A phenylalanine on a β-strand sits at the center of this binding site, with a valine on one side and an aspartate close by on the other. It belongs to a FeoA-like domain-containing protein from Phycisphaerae, a relative of proteins involved in ferrous iron transport.

The target sequence, which may be a single domain of that protein: MFSDDVYCVKDSIMQTNKETQSMPLIQVPAGKTVEVVFIDAGHGLKNRLASMGVLSHSTFKVLRNEGAGRLIVGIKNSKVVIGRGASGKIFVRECE

The starting design, a 92-residue minibinder: PYPGAENMKKKNRERLVRLIDGALRGELSERQQGRAARKLYKAMDTKDRVIMFNVLLPLLSRARRRRKAGKASAEDLRMLRFYRIVYIAINQ

Modelled complex:
């Protein structure tokens, strides 16, 4: 049994289509919590991202995503810096 | 068919529809599902991969909600299992 405990869960009066649409991480504003859907990259980049805790079903909060700067995400108790190139290959959905 | 799939290249769309239908109807073994998912994913460009997940995510969300409510059908359970198989297959 794999990852039953790791996907986004919330009580909500209303669900939107945005919760069922994936988008590149680079497009997610700061303050949002997201779940990784898939990473459109080869094994090298996938392995490097996994070593930082960025892998399918990971959930994290976008802490910074401003202008041309690198993204900063909060994963558990750590901050992880993600380059804009990589953040365009990480596809996520908003948590419910 | 599946909303959103019409935007996928025809060949990939046909393969995806057959795969989802076969999985949800219980007509494909887990091995068949994984092999087909991996082969299809590798043949897709990024646009079609995004569309594939946009097709799968509503199905997954419905199955998850129905399971949480104690109302999951056999098809819902097969959808949950199928999504896990896809996840594993594309990351091998």
């Amino acid at each position: 049994m794999f990852s039953d405990d790791v996907y986004c869960v919330k009580d909500s009066i209303m669900q939107t289509n945005k919760e069922t649409q994936s988008m590149p991480l680079i497009q997610v504003p700061a303050g949002k919590t997201v779940e990784v859907v898939f990473i459109d990259a080869g094994h090298g980049l996938k392995n490097r991202l996994a070593s930082m805790g960025v892998l399918s079903h990971s959930t994290f909060k976008v802490l910074r995503n401003e202008g041309a700067g690198r993204l900063i995400v909060g994963i558990k108790n750590s901050k992880v810096v993600i380059g804009r190139g990589a953040s365009g290959k990480i596809f996520v959905r908003e948590c419910e | 068919p599946y909303p959103g799939a019409e935007n996928m290249k025809k060949k990939n769309r046909e393969r995806l529809v057959r795969l989802i239908d076969g999985a949800l109807r219980g007509e494909l073994s887990e091995r068949q599902q994984g092999r087909a998912a991996r082969k299809l994913y590798k043949a897709m460009d990024t646009k079609d991969r995004v569309i594939m997940f946009n097709v799968l995510l509503p199905l997954l969300s419905r199955a998850r909600r129905r399971r949480k409510a104690g109302k999951a059908s056999a098809e819902d359970l097969r959808m949950l299992r199928f999504y896990r198989i896809v996840y594993i297959a594309i990351n091998q």

All structures and outcomes here are computed, not measured. The binder meets the target mainly through its third and fourth helices. Each trial mutates the working design, the best one so far, and is compared with it.

## Trial 1: Asn7, Val50 and Arg64

Q: What happens with glycine in place of Asn7, glutamine in place of Val50 and valine in place of Arg64? Asn7 is in a loop with no steady target contact. On helix 3, Val50 rests against the target's Phe38 and Phe91, and Arg64 against its Tyr7, near its Arg93.

A: The combination ranks higher and becomes the working design. Gln50 keeps both aromatic contacts and adds a hydrogen bond to the target's Ser22 backbone. Val64 touches target Tyr7 and Val9 and removes a likely repulsion with Arg93, while Gly7 makes no steady contact. The credit cannot be divided among the mutations.

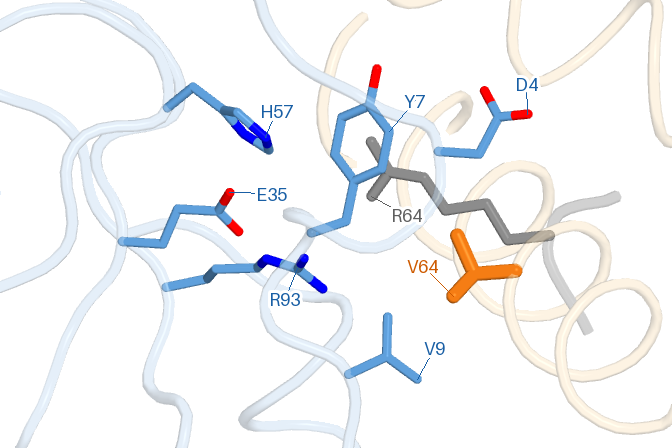
Valine (orange) in place of Arg64 (gray), with target residues including Tyr7, Val9 and Arg93 in blue. Dashes in these pictures mark polar contacts in a single prediction; the text follows the consensus of the predictions, so the two can differ.

## Trial 2: Gln50

Q: How does phenylalanine in place of Gln50 fare? The glutamine bonds to the target's Ser22 backbone and lies against Phe38 and Phe91.

A: Computed binding goes down sharply, and the binder has no reliable placement. A rigid ring cannot make that hydrogen bond and may crowd the target's own rings.

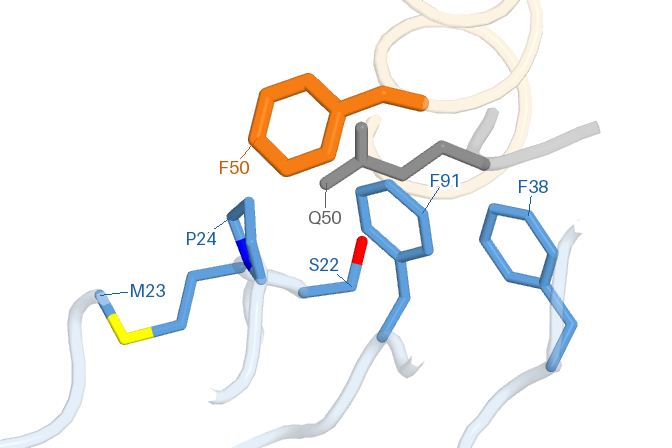
Phenylalanine in place of Gln50, near target Ser22, Phe38 and Phe91.

## Trial 3: Pro58

Q: What about asparagine in place of Pro58, a helix 3 residue resting on the target's Thr20?

A: This ranks lower, so proline stays. Asn58 only grazes Thr20, and the binder's Asn91 trades its hydrogen bond to target Lys46 for one to the Val37 backbone. Proline may supply a useful fit or helix shape.

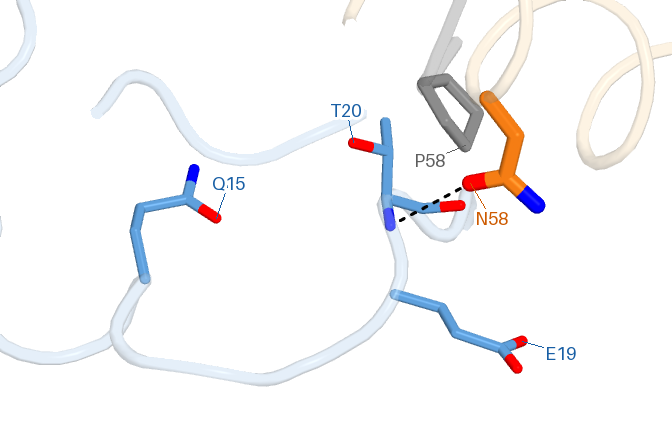
Asparagine in place of Pro58, near target Gln15, Glu19 and Thr20.

## Trial 4: Pro58 again

Q: And threonine in place of Pro58, beside the same target Thr20?

A: The mutation is predicted to be tolerated, without a gain, and is not kept. Thr58 brushes target Gln15 and Thr20. The binder's Asn91 loses its hydrogen bonds, while Tyr41 and Leu80 gain new ones. Since threonine also loosens the Thr20 and Lys46 contacts, those losses alone do not explain asparagine's result.

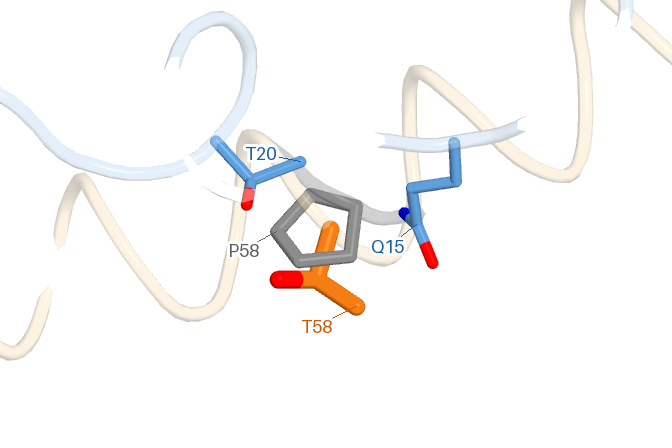
Threonine in place of Pro58, near target Gln15 and Thr20.

## Trial 5: Phe53

Q: What comes of tyrosine in place of Phe53, the helix 3 ring covering the target's Val37 and Phe38?

A: It is predicted to be very damaging. Tyr53 reaches the same residues, but the binder shifts, losing contacts with target Thr20, Val9 and Tyr7. The added hydroxyl probably fits poorly in this nonpolar spot.

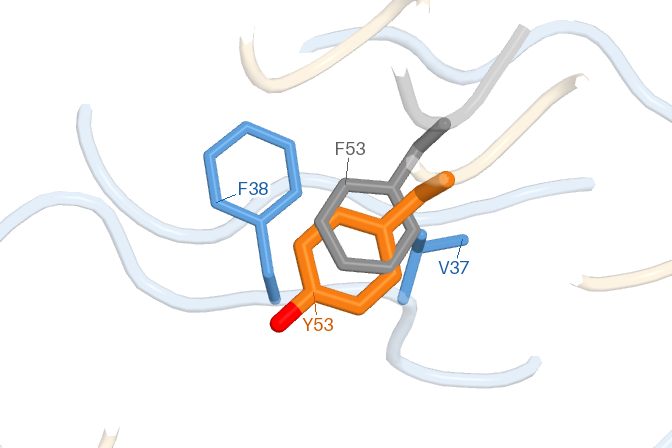
Tyrosine in place of Phe53, with target Val37 and Phe38.

## Trial 6: Arg65

Q: What does leucine in place of Arg65 do? This helix 3 arginine touches the target's Val9 and Gln15 and forms a salt bridge with Glu19.

A: Computed binding goes down, and arginine stays. Leu65 retains only the Val9 contact, so the lost polar interactions are the likely cost.

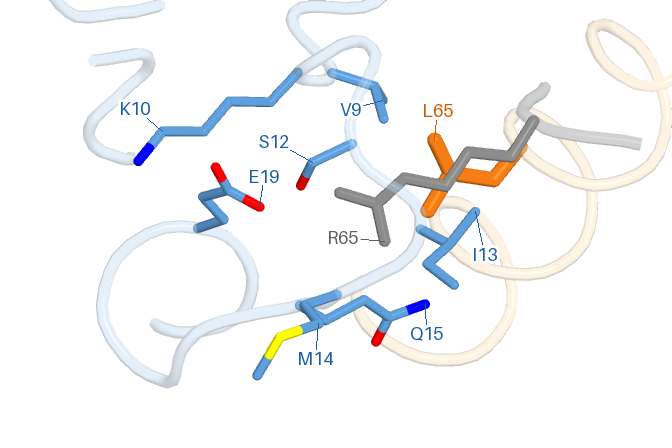
Leucine in place of Arg65, near target Val9, Gln15 and Glu19.

## Trial 7: Arg49

Q: How does asparagine in place of Arg49 compare? From helix 3, the arginine lies along the target's Phe38 and pairs with Asp40.

A: The variant ranks far lower, with no dependable binding arrangement. Short and neutral, asparagine probably replaces neither the salt bridge nor the cover over the ring.

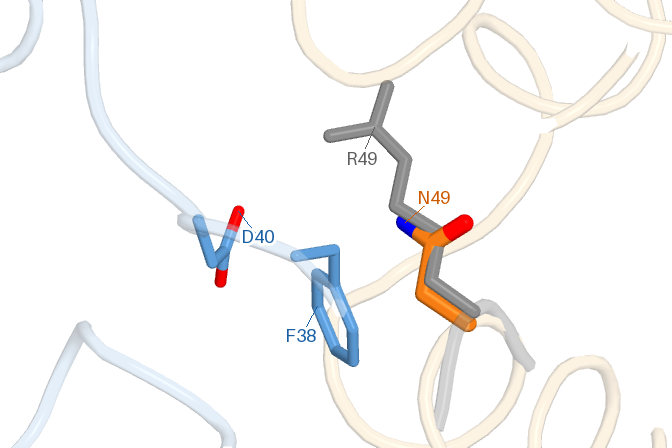
Asparagine in place of Arg49, with target Phe38 and Asp40.

## Trial 8: Asn91

Q: What follows from aspartate in place of Asn91, which hydrogen-bonds from helix 4 to the target's Lys46 and Ser56?

A: It is predicted to destabilize the complex greatly, leaving the binder's position uncertain. An acid near a lysine looks attractive, but aspartate lacks the amide's hydrogen-bond donor and is costly to shield from water. Either could matter.

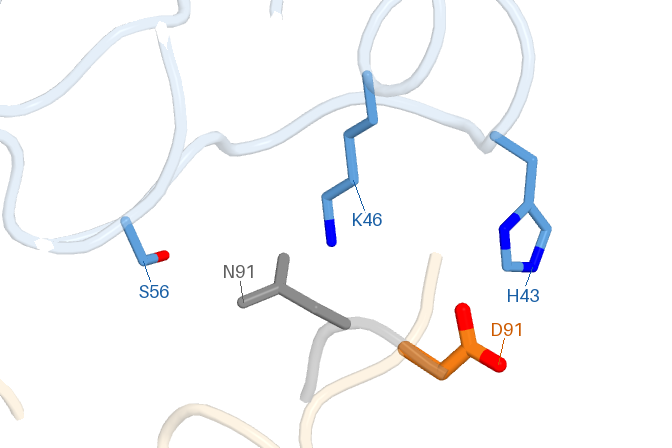
Aspartate in place of Asn91, overlaid on the earlier pose near target His43, Lys46 and Ser56.

## Trial 9: Val64, Arg67 and Ile90

Q: What about tyrosine in place of both Val64 and Arg67, with lysine in place of Ile90? On helix 3, Val64 touches the target's Tyr7 and Val9, and Arg67 pairs with its Asp4. On helix 4, Ile90's backbone bonds to target Lys46.

A: Computed binding falls steeply, and no convincing complex emerges. Added bulk, a lost salt bridge or a positive charge near Lys46 could each contribute.

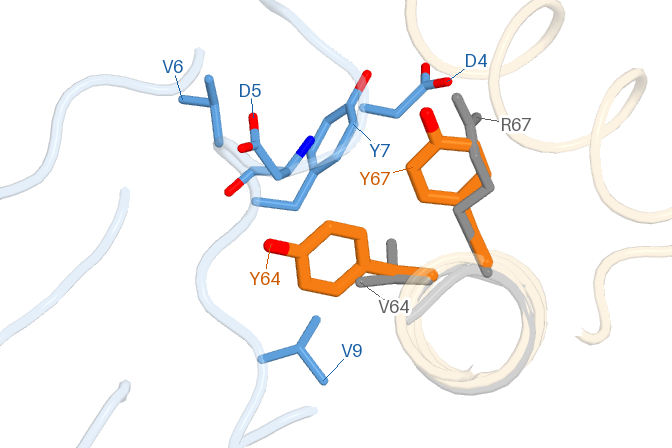
Tyrosines in place of Val64 and Arg67, overlaid on the earlier pose near target Asp4, Tyr7 and Val9.

## Trial 10: Phe53, Ile90 and Asn91

Q: What happens with methionine in place of both Phe53 and Ile90, and valine in place of Asn91? Phe53 covers the target's Val37 and Phe38, Ile90's backbone bonds to Lys46, and Asn91 bonds to Lys46 and Ser56.

A: The set ranks much lower, without a settled placement. It removes both an aromatic ring and a hydrogen-bonding amide, so no single mutation can be blamed.

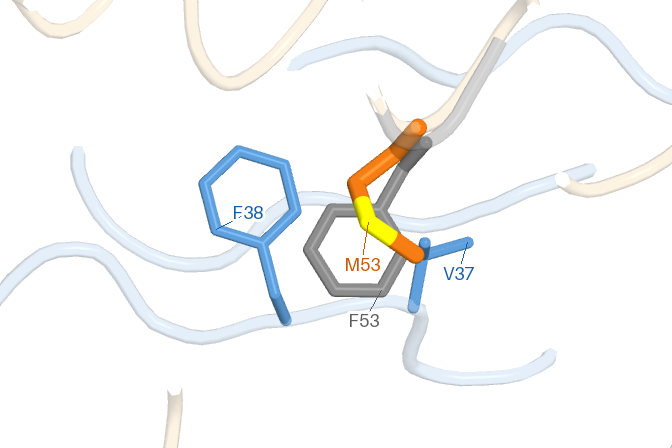
Methionine in place of Phe53, with target Val37 and Phe38.

## Trial 11: Pro58, Arg62 and Asn91

Q: How about isoleucine in place of Pro58, leucine in place of Arg62 and glutamine in place of Asn91? Pro58 meets the target's Thr20, Arg62 on helix 3 skims Gln15, and Asn91 bonds to Lys46 and Ser56.

A: Together they are predicted to be severely damaging, and the binding geometry becomes unclear. Glutamine may put the amide out of register, though the other mutations could be responsible.

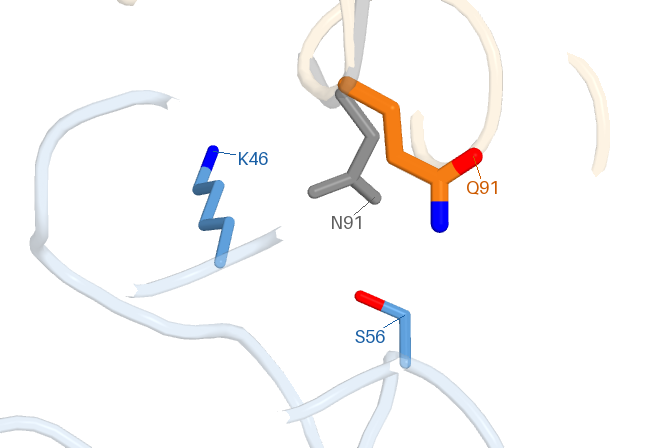
Glutamine in place of Asn91, overlaid on the earlier pose near target Lys46 and Ser56.

## Trial 12: Arg84

Q: What is the effect of threonine in place of Arg84, a helix 4 residue lying against the target's Met1?

A: The ranking hardly moves, and the working design keeps arginine. Thr84 lightly touches target Phe2, and the binder's Asn91 loses its bond to Ser56. Neither that bond nor the Met1 contact seems essential.

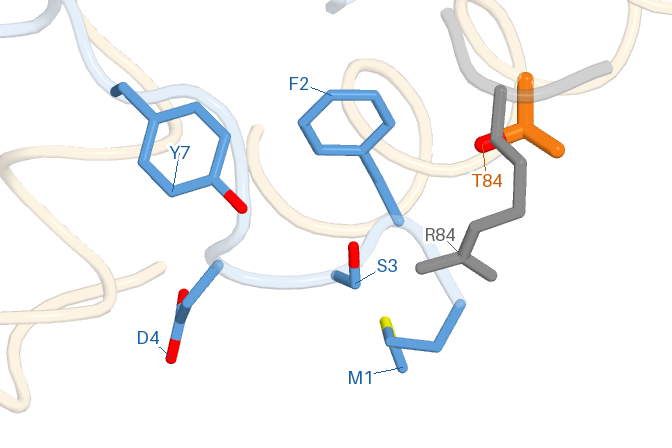
Threonine in place of Arg84, near target Met1 and Phe2.

## Trial 13: Ser61

Q: What does aspartate in place of Ser61 bring? This helix 3 serine makes only glancing contact with the target's Val9, Gln15 and Glu19.

A: It is predicted to stabilize the complex and joins the working design. Asp61 forms a salt bridge with target Arg93, which apparently outweighs the nearby negative charge of Glu19. Elsewhere, the binder's Tyr83 moves from target Tyr7 to Phe2, Leu57 leaves Thr20 and Val64 leaves Val9.

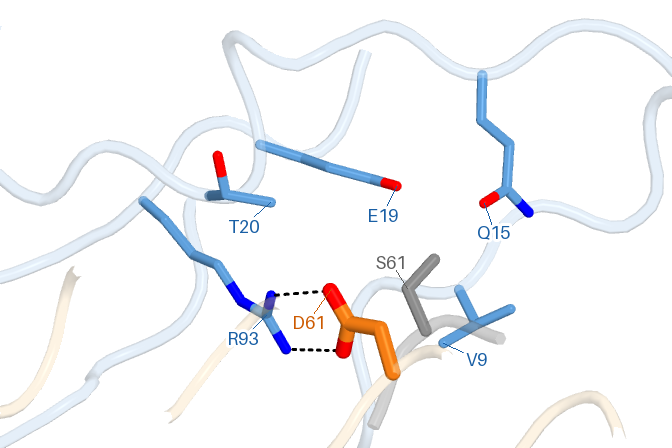
Aspartate in place of Ser61, near target Glu19 and Arg93.

## Trial 14: Asn54, Leu60 and Leu80

Q: What comes of tyrosine in place of both Asn54 and Leu60, plus valine in place of Leu80? Asn54, on helix 3, hydrogen-bonds to the target's Ser22 side chain and backbone. Neither leucine has a steady target contact.

A: Computed binding drops a long way. Tyr54 meets target Asn17 and Gln21 instead, bonding to the Asn17 backbone. Tyr60 grazes target Phe2, and Val80 has no steady contact. Losing the Ser22 bonds is a plausible cause, but is not tested alone.

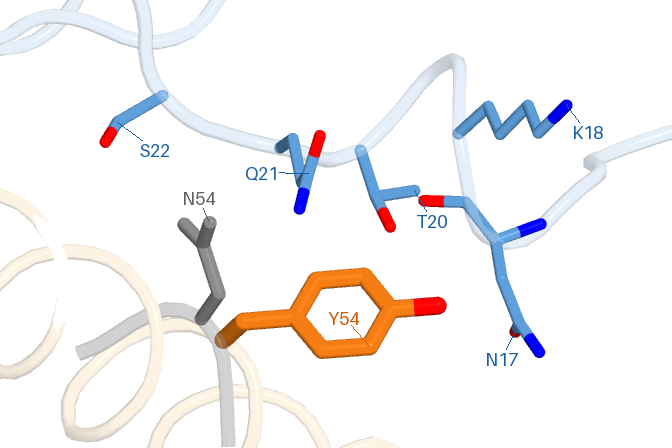
Tyrosine in place of Asn54, near target Asn17, Gln21 and Ser22.

## Trial 15: Leu57

Q: How does aspartate in place of Leu57 fare? The helix 3 leucine nestles against the target's Val37 and Arg93.

A: It ranks far lower, and the binder cannot be placed reliably. Despite the neighboring arginine, this position probably needs a nonpolar side chain to cover Val37.

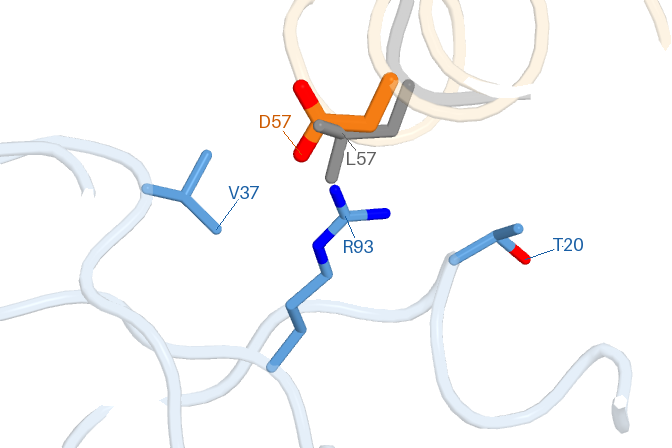
Aspartate in place of Leu57, overlaid on the earlier pose near target Thr20, Val37 and Arg93.

## Trial 16: Phe53 again

Q: What about leucine in place of Phe53, over the target's Val37 and Phe38?

A: A large destabilization is predicted, with no well-defined complex. Taken with the tyrosine result, this suggests that the spot wants a flat, fully nonpolar ring.

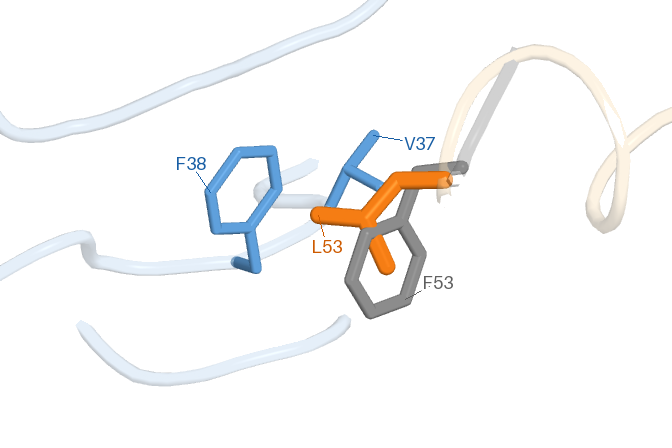
Leucine in place of Phe53, overlaid on the earlier pose with target Val37 and Phe38.

## Trial 17: Gln50 again

Q: What happens with glutamate in place of Gln50, which bonds to the target's Ser22 backbone beside Phe38 and Phe91?

A: The mutation is predicted to be highly damaging, leaving the placement in doubt. Glutamate has a similar shape, but cannot donate a hydrogen bond and likely buries a charge against the rings.

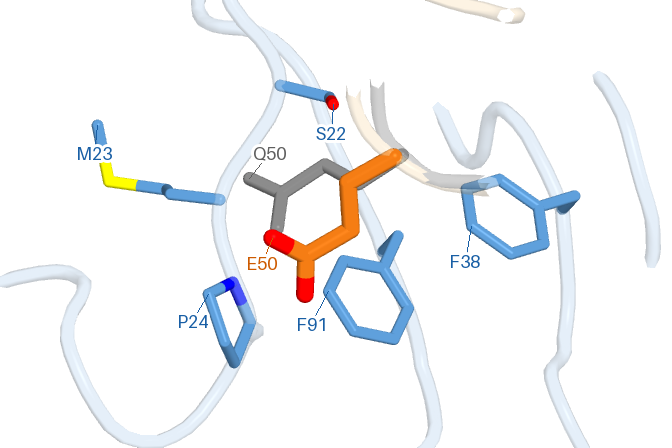
Glutamate in place of Gln50, overlaid on the earlier pose near target Ser22, Phe38 and Phe91.

## Trial 18: Tyr41, Thr46 and Tyr87

Q: What follows from methionine in place of Tyr41, tyrosine in place of Thr46 and leucine in place of Tyr87? Tyr41 (helix 2) skims the target's Phe38, Ile39 and Asp40. Thr46 (helix 3) bonds to Asp40 and touches Phe91, and Tyr87 (helix 4) leans on Ser56.

A: This ranks much lower and yields no trustworthy arrangement. A large ring may not fit where threonine meets Asp40, but the mutations cannot be separated.

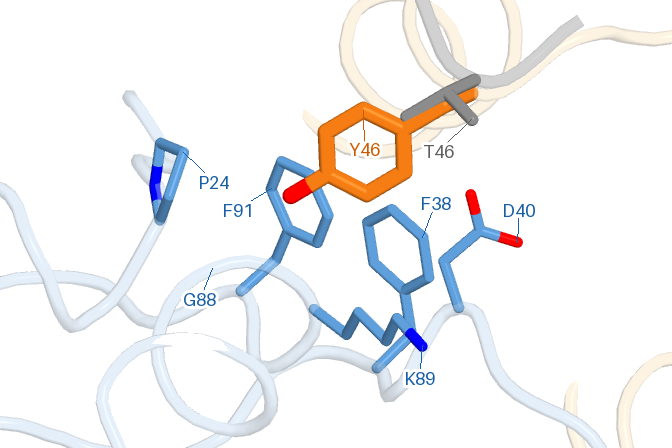
Tyrosine in place of Thr46, overlaid on the earlier pose near target Phe38, Asp40 and Phe91.

## Trial 19: Tyr87

Q: What does glutamate in place of Tyr87 do, where the ring leans on the target's Ser56?

A: It is predicted to be advantageous and is kept. Glu87 lies against target His57 and hydrogen-bonds to it, while the binder's Tyr83 loses its contact there. The new polar pairing probably accounts for the gain.

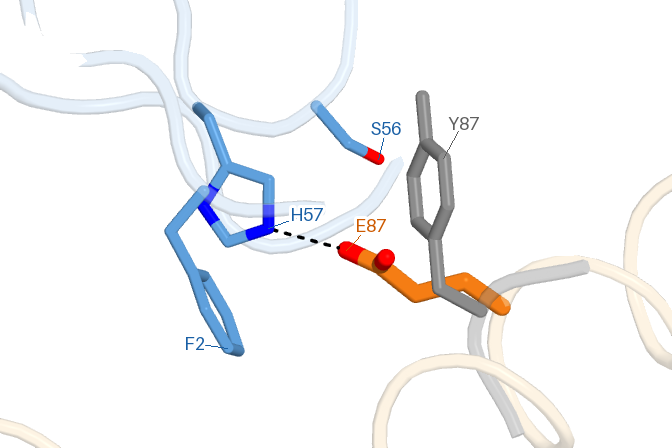
Glutamate in place of Tyr87, near target Phe2, Ser56 and His57.

## The final design

The best design carries Gly7, Gln50, Asp61, Val64 and Glu87. It ranks far higher than the start, and its interface is modelled with confidence.

Its sequence: PYPGAEGMKKKNRERLVRLIDGALRGELSERQQGRAARKLYKAMDTKDRQIMFNVLLPLLDRAVRRRKAGKASAEDLRMLRFYRIVEIAINQ

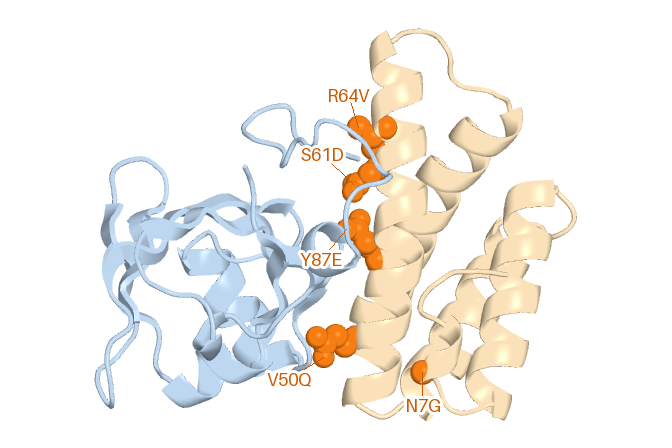
The final complex, with the target pale blue, the binder pale orange and side chains that differ from the start as orange spheres.

## What this target wants

The predictions favor a nonpolar center, with the binder's Phe53 over target Val37 and Phe38, and Leu57 against Val37 and Arg93. Around it they favor a long, positive Arg49 for target Asp40 and neutral amides at binder positions 50 and 91, for the Ser22 backbone and Lys46. The binder's Thr46 and Asn54 also make hydrogen bonds, to Asp40 and Ser22, though neither is mutated alone.

Toward the rim, the predictions favor acids at binder positions 61 and 87, facing target Arg93 and His57, and arginine over leucine at 65. Positions 58 and 84 accept threonine. They argue against acids at 50, 57 and 91, a ring at 50, tyrosine or leucine at 53, and asparagine at 49 or 58.